A phenylalanine sits in a loop of ribosome-binding factor A from Bacteroidota, near a short strand and a helix rich in nonpolar side chains. This surface is the target for an 88-residue minibinder. Nothing here is measured in a lab: all structures and outcomes are computed predictions.

Target sequence: MSVRQEKFEGIIQQHLADIFQRNPEFVNREFVTISKVEVSPDLGYAKVFLSLIKIQNRAEMLRMVNLQNGQIRKQLASKIRNQARIVPELNFIIDDSLDYAFHMDAVLKKVHDEDERKRNENK

Starting binder: SEEDELKKIISMKSEQLENILNVFKVMLEQLGEDSEETKEIDKEIDDLLDEVANVDDDDEEEQKRIVKKLLPLLKKLLRHIMRIAKKN

Computed backbone of the complex, before any changes:
């Protein structure tokens, strides 16, 4: 990945975070984090990865952000007009990394409870 | 089965572990709280990222040790982030 792509990814990430903060309706008023942005080599297409702690709300949040895609892109274009000649098409994708964190916590709790049960039975 | 799930967690690649930790770092930065608890948690994340970066993916004992450190940190992180987000 080129330095030009990395710089553009950071620019998009920061402006989109500001846009969501100023327009919470775009993300269904959820606490949403942009965990990363991946831009195509020609800078015309961007994958925007979204993380959300309340995973039960992700489908509704994603539906809203997809409905607002054009408005989000329009605001992005206004913010980057002096930094870039290209405004990428945006593709919003769920980042499920936090699902692993919740799953790992649940598994370790079950292992701990089983160890407690076995210890009590052997006494 | 619980054994199968634990085996999946222990077999996680260092890249997956790094991705989880980096998501939490971005969330903490987004919340912007300047507190001792946030600074302490941020340092714990950095220390664990350094450990993940230095582990051989073939070293199952070290992978298991790192995962066991990761899980209490994740619980602490989730509690902390939810508290701050609810306050805002």
């Amino acid at each position: 990945m080129s330095v030009r792509q990395e710089k553009f990814e950071g620019i998009i990430q920061q402006h989109l975070a500001d846009i969501f903060q100023r327009n919470p309706e775009f993300v269904n008023r959820e606490f949403v984090t942009i965990s990363k942005v991946e831009v195509s080599p020609d800078l015309g297409y961007a994958k925007v990865f979204l993380s959300l702690i309340k995973i039960q709300n992700r489908a509704e949040m994603l539906r809203m952000v997809n409905l607002q895609n054009g408005q989000i892109r329009k605001q992005l274009a206004s913010k980057i007009r002096n930094q870039a000649r290209i405004v990428p098409e945006l593709n919003f994708i769920i980042d499920d990394s936090l699902d692993y964190a919740f799953h790992m916590d649940a598994v370790l709790k079950k292992v701990h409870d089983e160890d407690e049960r076995k210890r009590n039975e052997n006494k | 089965s619980e054994e199968d799930e634990l085996k999946k967690i222990i077999s996680m690649k260092s890249e997956q572990l790094e991705n989880i930790l980096n998501v939490f770092k971005v969330m903490l930065e987004q919340l912007g709280e300047d507190s001792e608890e946030t600074k302490e948690i941020d340092k714990e994340i950095d220390d664990l990222l350094d450990e993940v970066a230095n582990v051989d993916d073939d070293d199952e004992e070290e992978q298991k040790r790192i995962v066991k450190k990761l899980l209490p940190l994740l619980k602490k992180l989730l509690r902390h982030i939810m508290r701050i987000a609810k306050k805002n």

The binder's second and fourth helices flank that phenylalanine, target F31, while its first helix lies against target M104 and V107. Every edit is to the binder, and each design is compared with the template, the best design so far.

Problem: Binder M12, in a loop, packs on target Y100 and M104, and V26 in the second helix on target T33. Is predicted binding impaired by M12→F/V26→L?

Solution: Not at all; it is enhanced, and this design becomes the template. F12 keeps the same partners, while L26 shifts to target S35. An aromatic ring may suit the tyrosine and methionine, and leucine reaches farther than valine, but neither edit can take sole credit.

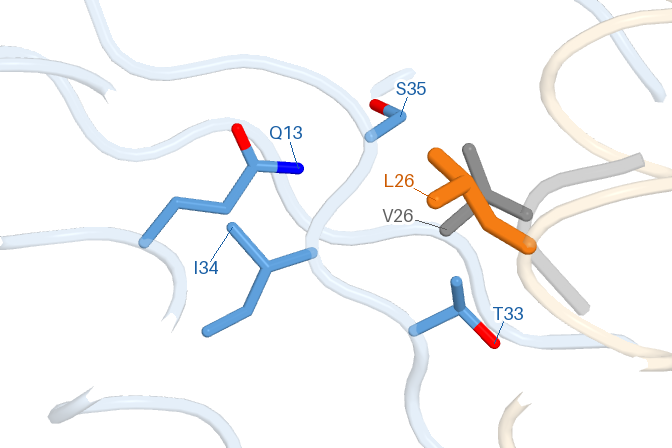
V26→L beside target Q13, T33, I34 and S35, with the old side chain gray, the new one orange and target residues blue. In every panel, a dashed line is a polar contact in that particular model; only those that persist from model to model count as bonds in the text.

Problem: Binder Q30, in the second helix, packs on target F31 and hydrogen-bonds to T33 and the backbone of V32. Would Q30→F strengthen the modelled grip?

Solution: No, it weakens the grip greatly, leaving no reliable placement for the binder. A phenyl ring cannot replace the amide's hydrogen bonds and may be too bulky here.

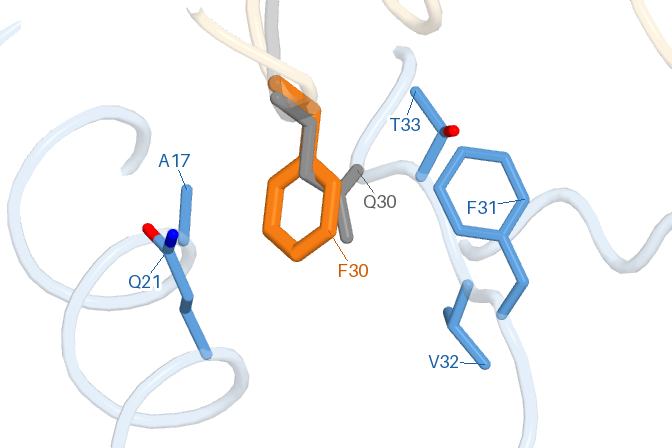
Q30→F with target F31, V32 and T33.

Problem: Binder I20 rests on target S97, and I81, in the fourth helix, on target F31 and I53. True or false: I20→T/I81→R would boost predicted affinity.

Solution: False; it falls steeply, and the binder's position becomes uncertain. A charged arginine between nonpolar partners is a plausible cause, though the smaller, more polar threonine may also hurt.

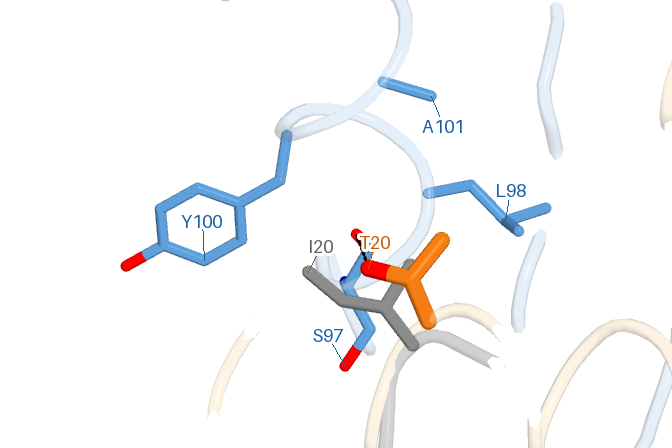
I20→T with target S97, L98, Y100 and A101.

Problem: Binder L6, in the first helix, packs on target L108, and F24, in the second, on target L98. What is the net effect of L6→V/F24→W on computed binding?

Solution: A net loss. V6 moves to target V107, W24 only grazes L98 and A101, and binder F12 loses target M104. Valine may be too short or tryptophan too large to preserve the packing.

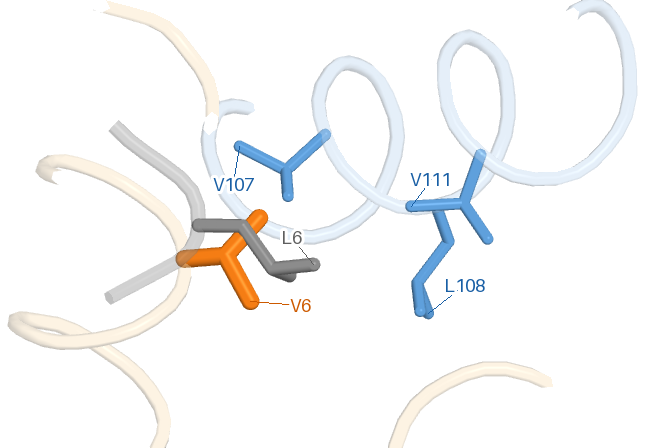
L6→V with target V107, L108 and V111.

Problem: Binder N19, in the second helix, has no lasting contact with the target. How would you characterise the impact of N19→H on the modelled bound state?

Solution: It is stabilised, and H19 joins the template. The histidine hydrogen-bonds to target D95. Since this edit comes alone, the gain belongs to it, probably because the ring presents a donor where asparagine could not.

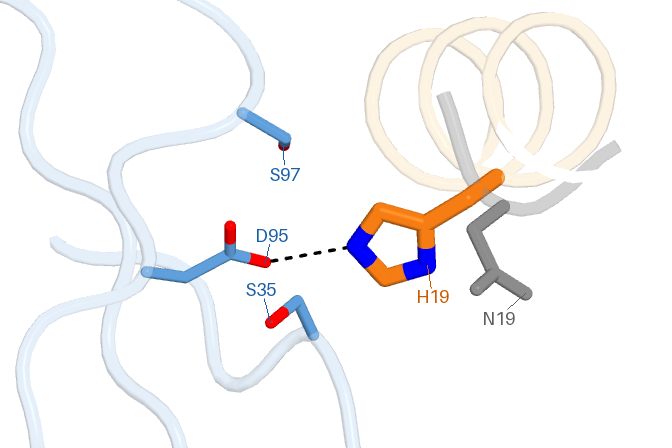
N19→H with target S35, D95 and S97.

Problem: Binder F24 packs on target L98, and L71, in the fourth helix, on target D105. How is F24→V/L71→A predicted to fare against the template?

Solution: About equally, so the template stays. V24 hardly reaches L98, and A71 meets target L108. Binder V23 and M27 pick up target S35 and S51, which may offset the smaller side chains.

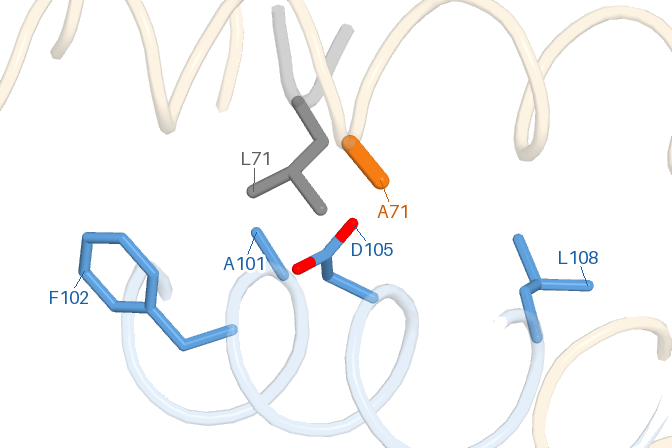
L71→A with target A101, F102, D105 and L108.

Problem: Binder E2 lies near the like charge of target E114, and L78, in the fourth helix, packs on target I53. Is predicted binding impaired by E2→V/L78→V?

Solution: No, it is preserved, and the template stands. V2 packs on target K110 and V111, while V78 trades I53 for F102. Nearby contacts come and go, suggesting a rearrangement without profit.

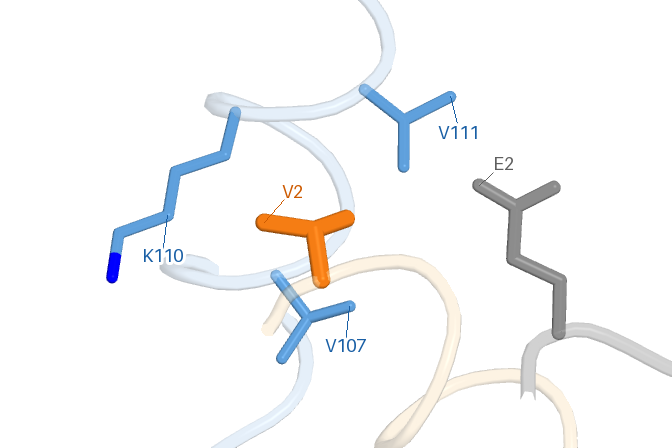
E2→V with target V107, K110 and V111, the old binder overlaid on the new pose.

Problem: Binder L26 packs on target S35. Would L26→Q strengthen the modelled grip?

Solution: No, it weakens it. Q26 merely brushes target Q13, T33, I34 and S35, and binder V67 and L71 lose their packing on target M104 and D105. Although threonine and serine are polar, this spot appears to favor snug nonpolar packing over an amide with no steady partner.

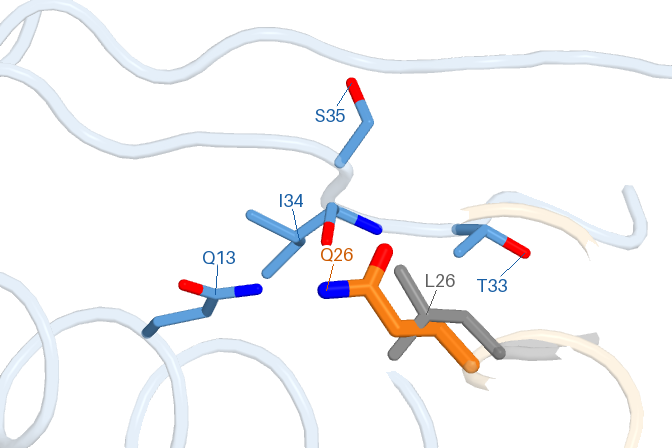
L26→Q with target Q13, T33, I34 and S35.

Problem: Binder F24 leans on target L98, while Q30 packs on target F31 and hydrogen-bonds to V32 and T33. True or false: F24→L/Q30→T would boost predicted affinity.

Solution: False; it goes down. L24 scarcely meets L98, and T30 keeps F31 but loses the hydrogen bonds. Since a smaller residue at 24 is tolerated in an earlier design, threonine's short reach is the likelier cause.

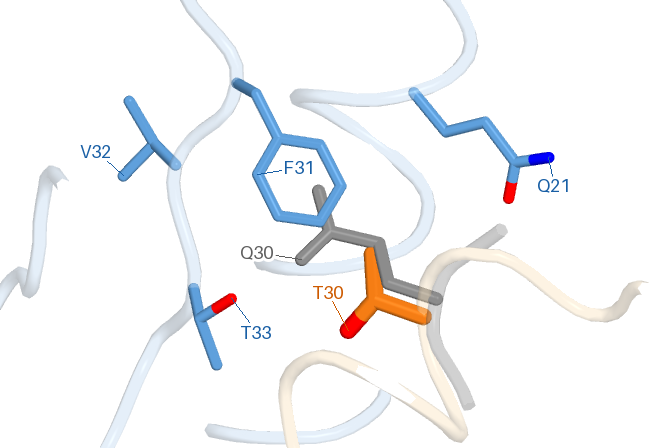
Q30→T with target F31, V32 and T33.

Problem: Binder F24 and Q30 have those same partners in the template. What is the net effect of F24→W/Q30→Y on computed binding?

Solution: A large net loss, with no trustworthy arrangement of the complex. Tyrosine plausibly repeats phenylalanine's trouble at 30, its hydroxyl being too far out to replace the amide. W24 may add to the damage.

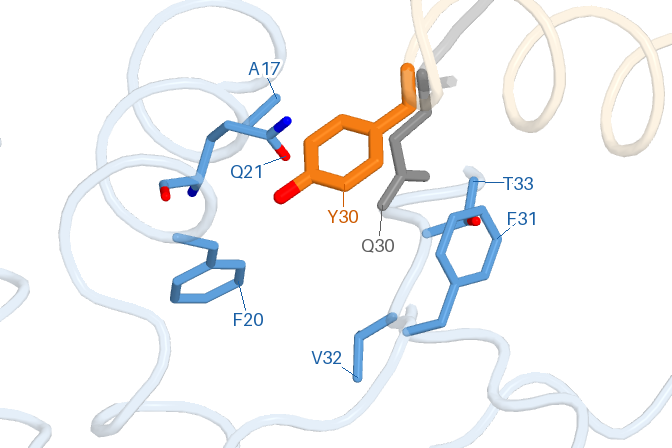
Q30→Y with target F31, V32 and T33, the variant overlaid on the earlier design's pose.

Problem: Binder L26 packs on target S35, and L74, in the fourth helix, on target F102. How would you characterise the impact of L26→I/L74→M on the modelled bound state?

Solution: It is stabilised, and both edits enter the template. I26 spans target T33 and S35, while M74 covers A101 and F102. Binder L71 also gains target A101 and M104, and binder M82 gains target K54. Flexible methionine may help the fourth helix settle, though the edits are not separated here.

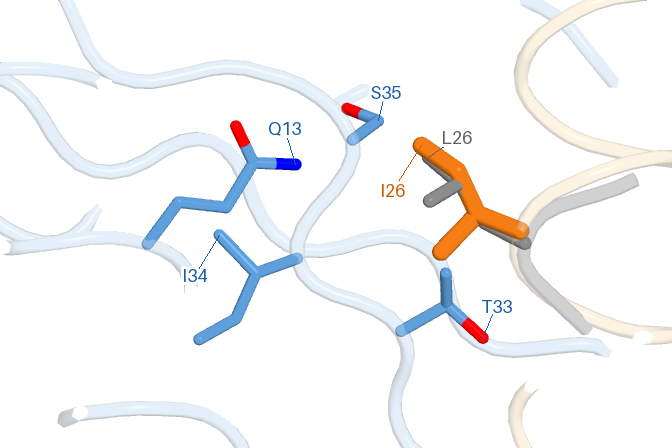
L26→I with target Q13, T33, I34 and S35.

Problem: In the binder's fourth helix, L70 just skims target A101, and I81 packs on target F31 and I53. How is L70→K/I81→F predicted to fare against the template?

Solution: Far worse. K70 finds no steady partner, F81 keeps I53 but loses F31, and binder V67 and L71 shed contacts with the target's helix. The ring may be too large for its place, or lysine may disturb the binder's own packing.

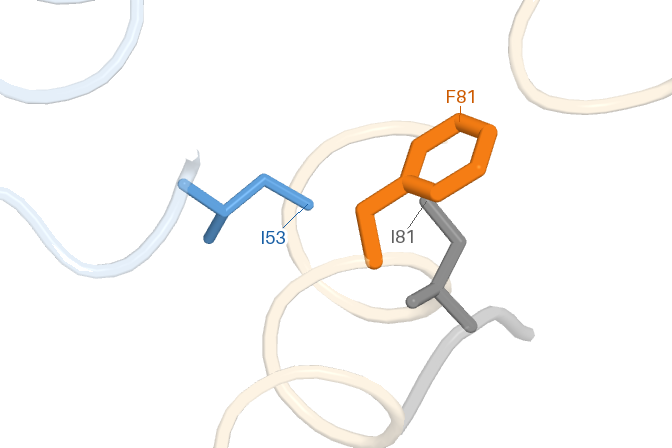
I81→F with target I53, the old binder overlaid on the new pose.

Problem: Binder V23 lightly touches target S35, S51, D95 and S97, while A85, late in the fourth helix, has no steady contact. Is predicted binding impaired by V23→I/A85→L?

Solution: Not at all; it is enhanced, and the template takes both edits. I23 packs on target S35 and L98, L85 reaches F31, and binder H19 now also rests on S35. Each larger side chain seems to fill a gap, although their separate shares are unknown.

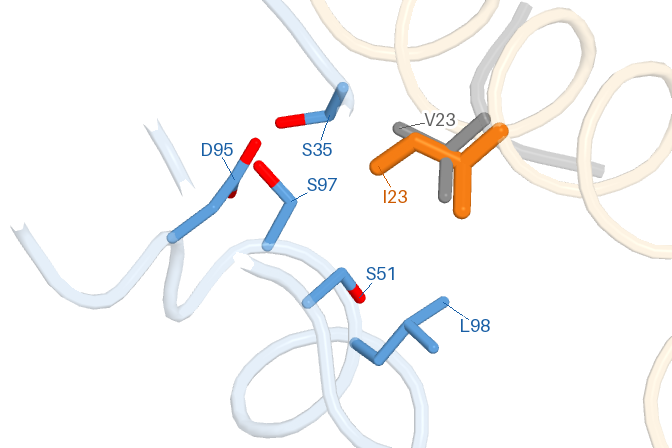
V23→I with target S35, S51, D95, S97 and L98.

Problem: In the binder's first helix, E2 now packs on target V111, and I9 on target M104 and V107. Would E2→K/I9→V strengthen the modelled grip?

Solution: No, it stays roughly where it was, as does the template. K2 forms a salt bridge with target E114, and V9 keeps isoleucine's partners. A charge pair at the interface's edge may add little because water competes for it.

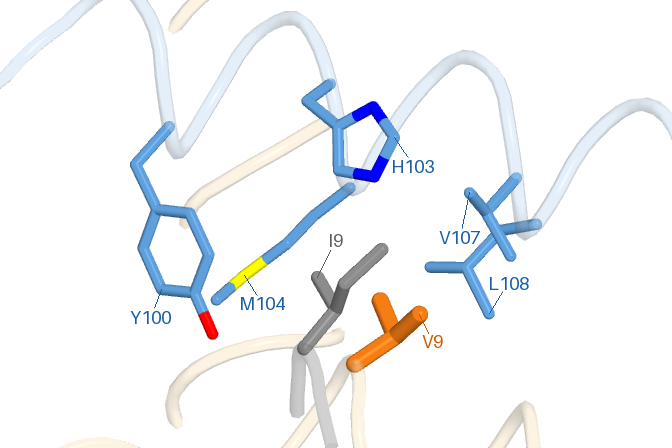
I9→V with target H103, M104, V107 and L108.

Problem: Binder Q16, in the second helix, has no steady partner, and I26 packs on target T33. True or false: Q16→K/I26→L would boost predicted affinity.

Solution: False; it stays level, and neither edit is kept. K16 lies against target Y100, and L26 covers T33 and S35. Leucine and isoleucine look interchangeable here, hinting that M74 supplies the gain in L26→I/L74→M.

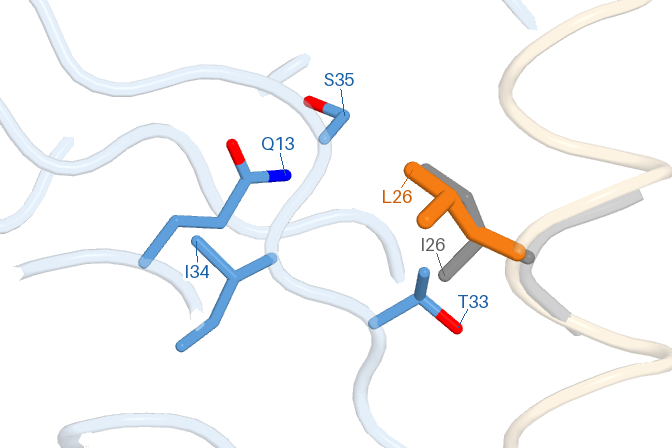
I26→L with target Q13, T33, I34 and S35.

Problem: Binder K8, in the first helix, grazes target Y100, while Q16 has no steady partner. What is the net effect of K8→E/Q16→K on computed binding?

Solution: No net effect, so the template holds. E8 hydrogen-bonds to target H103 and packs on M104, and K16 again meets Y100. Binder M27 and K75 lose packing on target L98 and D105, perhaps cancelling any benefit.

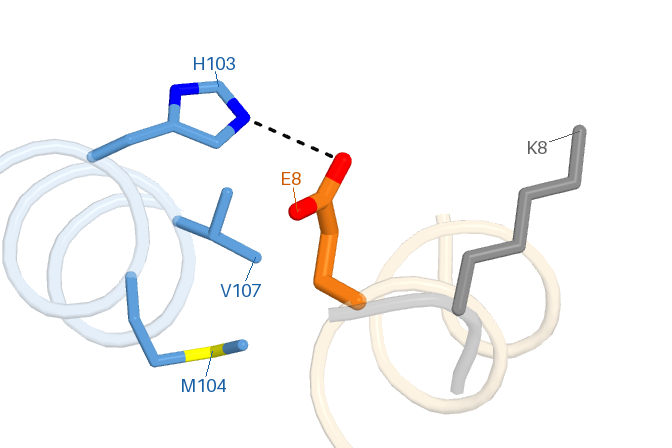
K8→E with target H103, M104 and V107.

Problem: Binder F12 packs on target Y100 and M104, while Q30 rests on target F31 and hydrogen-bonds to V32 and T33. How would you characterise the impact of F12→K/Q30→E on the modelled bound state?

Solution: It is destabilised. K12 keeps only Y100. E30 retains F31 and the bond to T33 but loses the V32 backbone, plausibly because a carboxylate cannot donate a hydrogen bond. Either loss could be responsible.

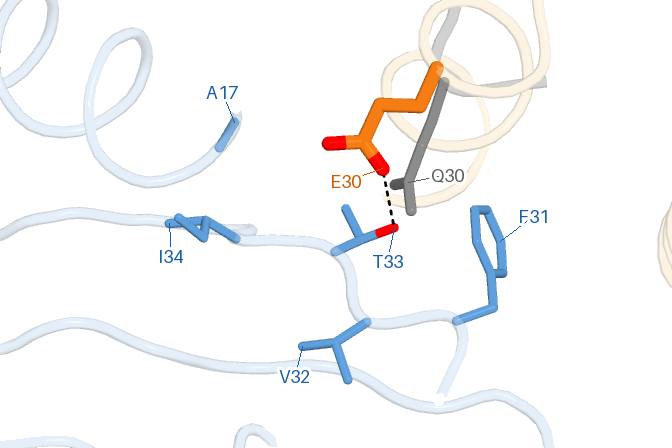
Q30→E with target F31, V32, T33 and I34.

Problem: Binder I9 packs on target M104 and V107, and L71 on target A101, M104 and D105. How is I9→E/L71→T predicted to fare against the template?

Solution: About equally, and the template is unchanged. E9 hydrogen-bonds to target H103, T71 touches M104, D105 and L108, and binder E3 gains a salt bridge to target K118. Polar contacts may make up for lost nonpolar packing.

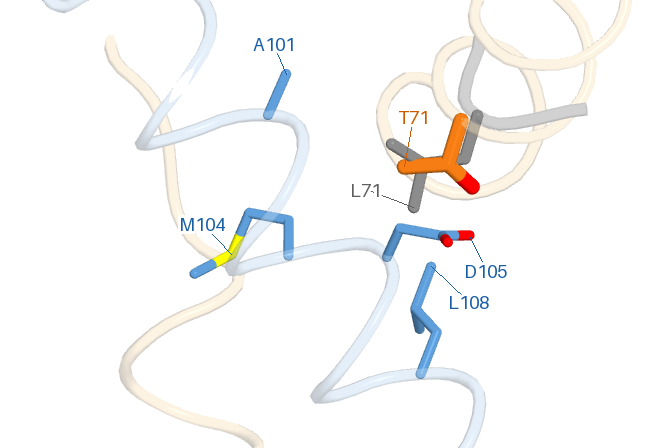
L71→T with target A101, M104, D105 and L108.

Problem: Binder F12 packs on target Y100 and M104, and I81 on target F31 and I53. Is predicted binding impaired by F12→Y/I81→V?

Solution: No, it is preserved, and the template remains. Y12 keeps Y100 and swaps M104 for a hydrogen bond to the A101 backbone. V81 loses I53 but holds F31, suggesting that F31 is the more important partner.

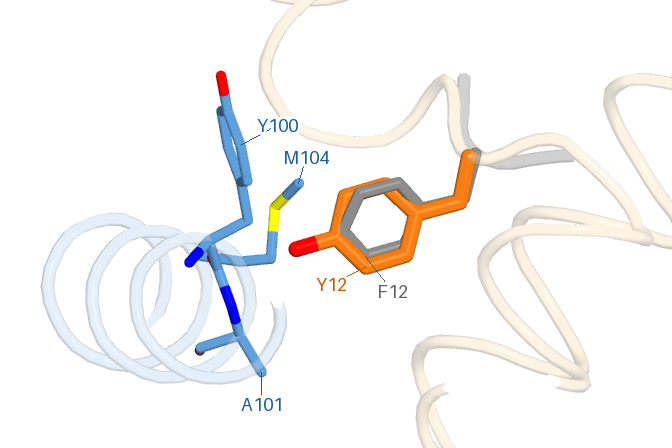
F12→Y with target Y100, A101 and M104.

The best design overall carries M12→F/N19→H/V23→I/V26→I/L74→M/A85→L. It is predicted to bind far better than the starting binder, with a confidently modelled interface.

Final binder: SEEDELKKIISFKSEQLEHILNIFKIMLEQLGEDSEETKEIDKEIDDLLDEVANVDDDDEEEQKRIVKKLLPLMKKLLRHIMRILKKN

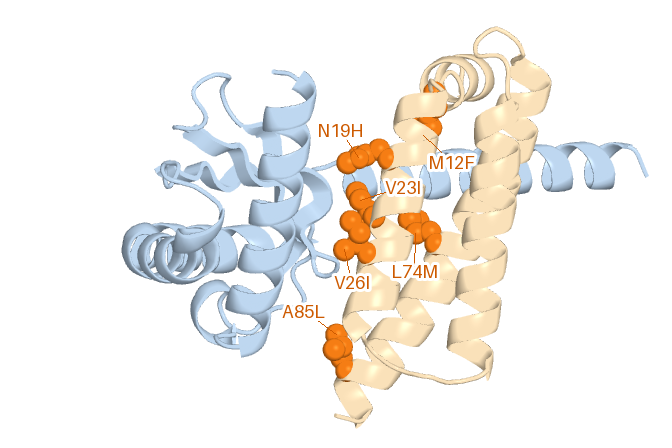
The final complex, with the target pale blue, the binder pale orange and side chains that differ from the start as orange spheres.

Against this target, the predictions favor nonpolar packing around well-placed hydrogen bonds. Binder position 30 wants glutamine, which lies on target F31 and bonds to T33 and the V32 backbone. Position 19 benefits from histidine facing target D95. Aliphatic side chains at 81 and 85 cover target F31, isoleucine at 23 meets S35 and L98, and leucine or isoleucine at 26 suits T33 and S35. Along the target's helix, the favored design has an aromatic ring at 12 against Y100 and methionine at 74 against A101 and F102, though both arrive with other edits. Binder positions 2, 8, 9, 16 and 71 appear forgiving.

The predictions argue against replacing Q30, above all with an aromatic ring, and against glutamine at 26. Tryptophan at 24 and arginine or phenylalanine at 81 also look best avoided, although those warnings rest on paired edits.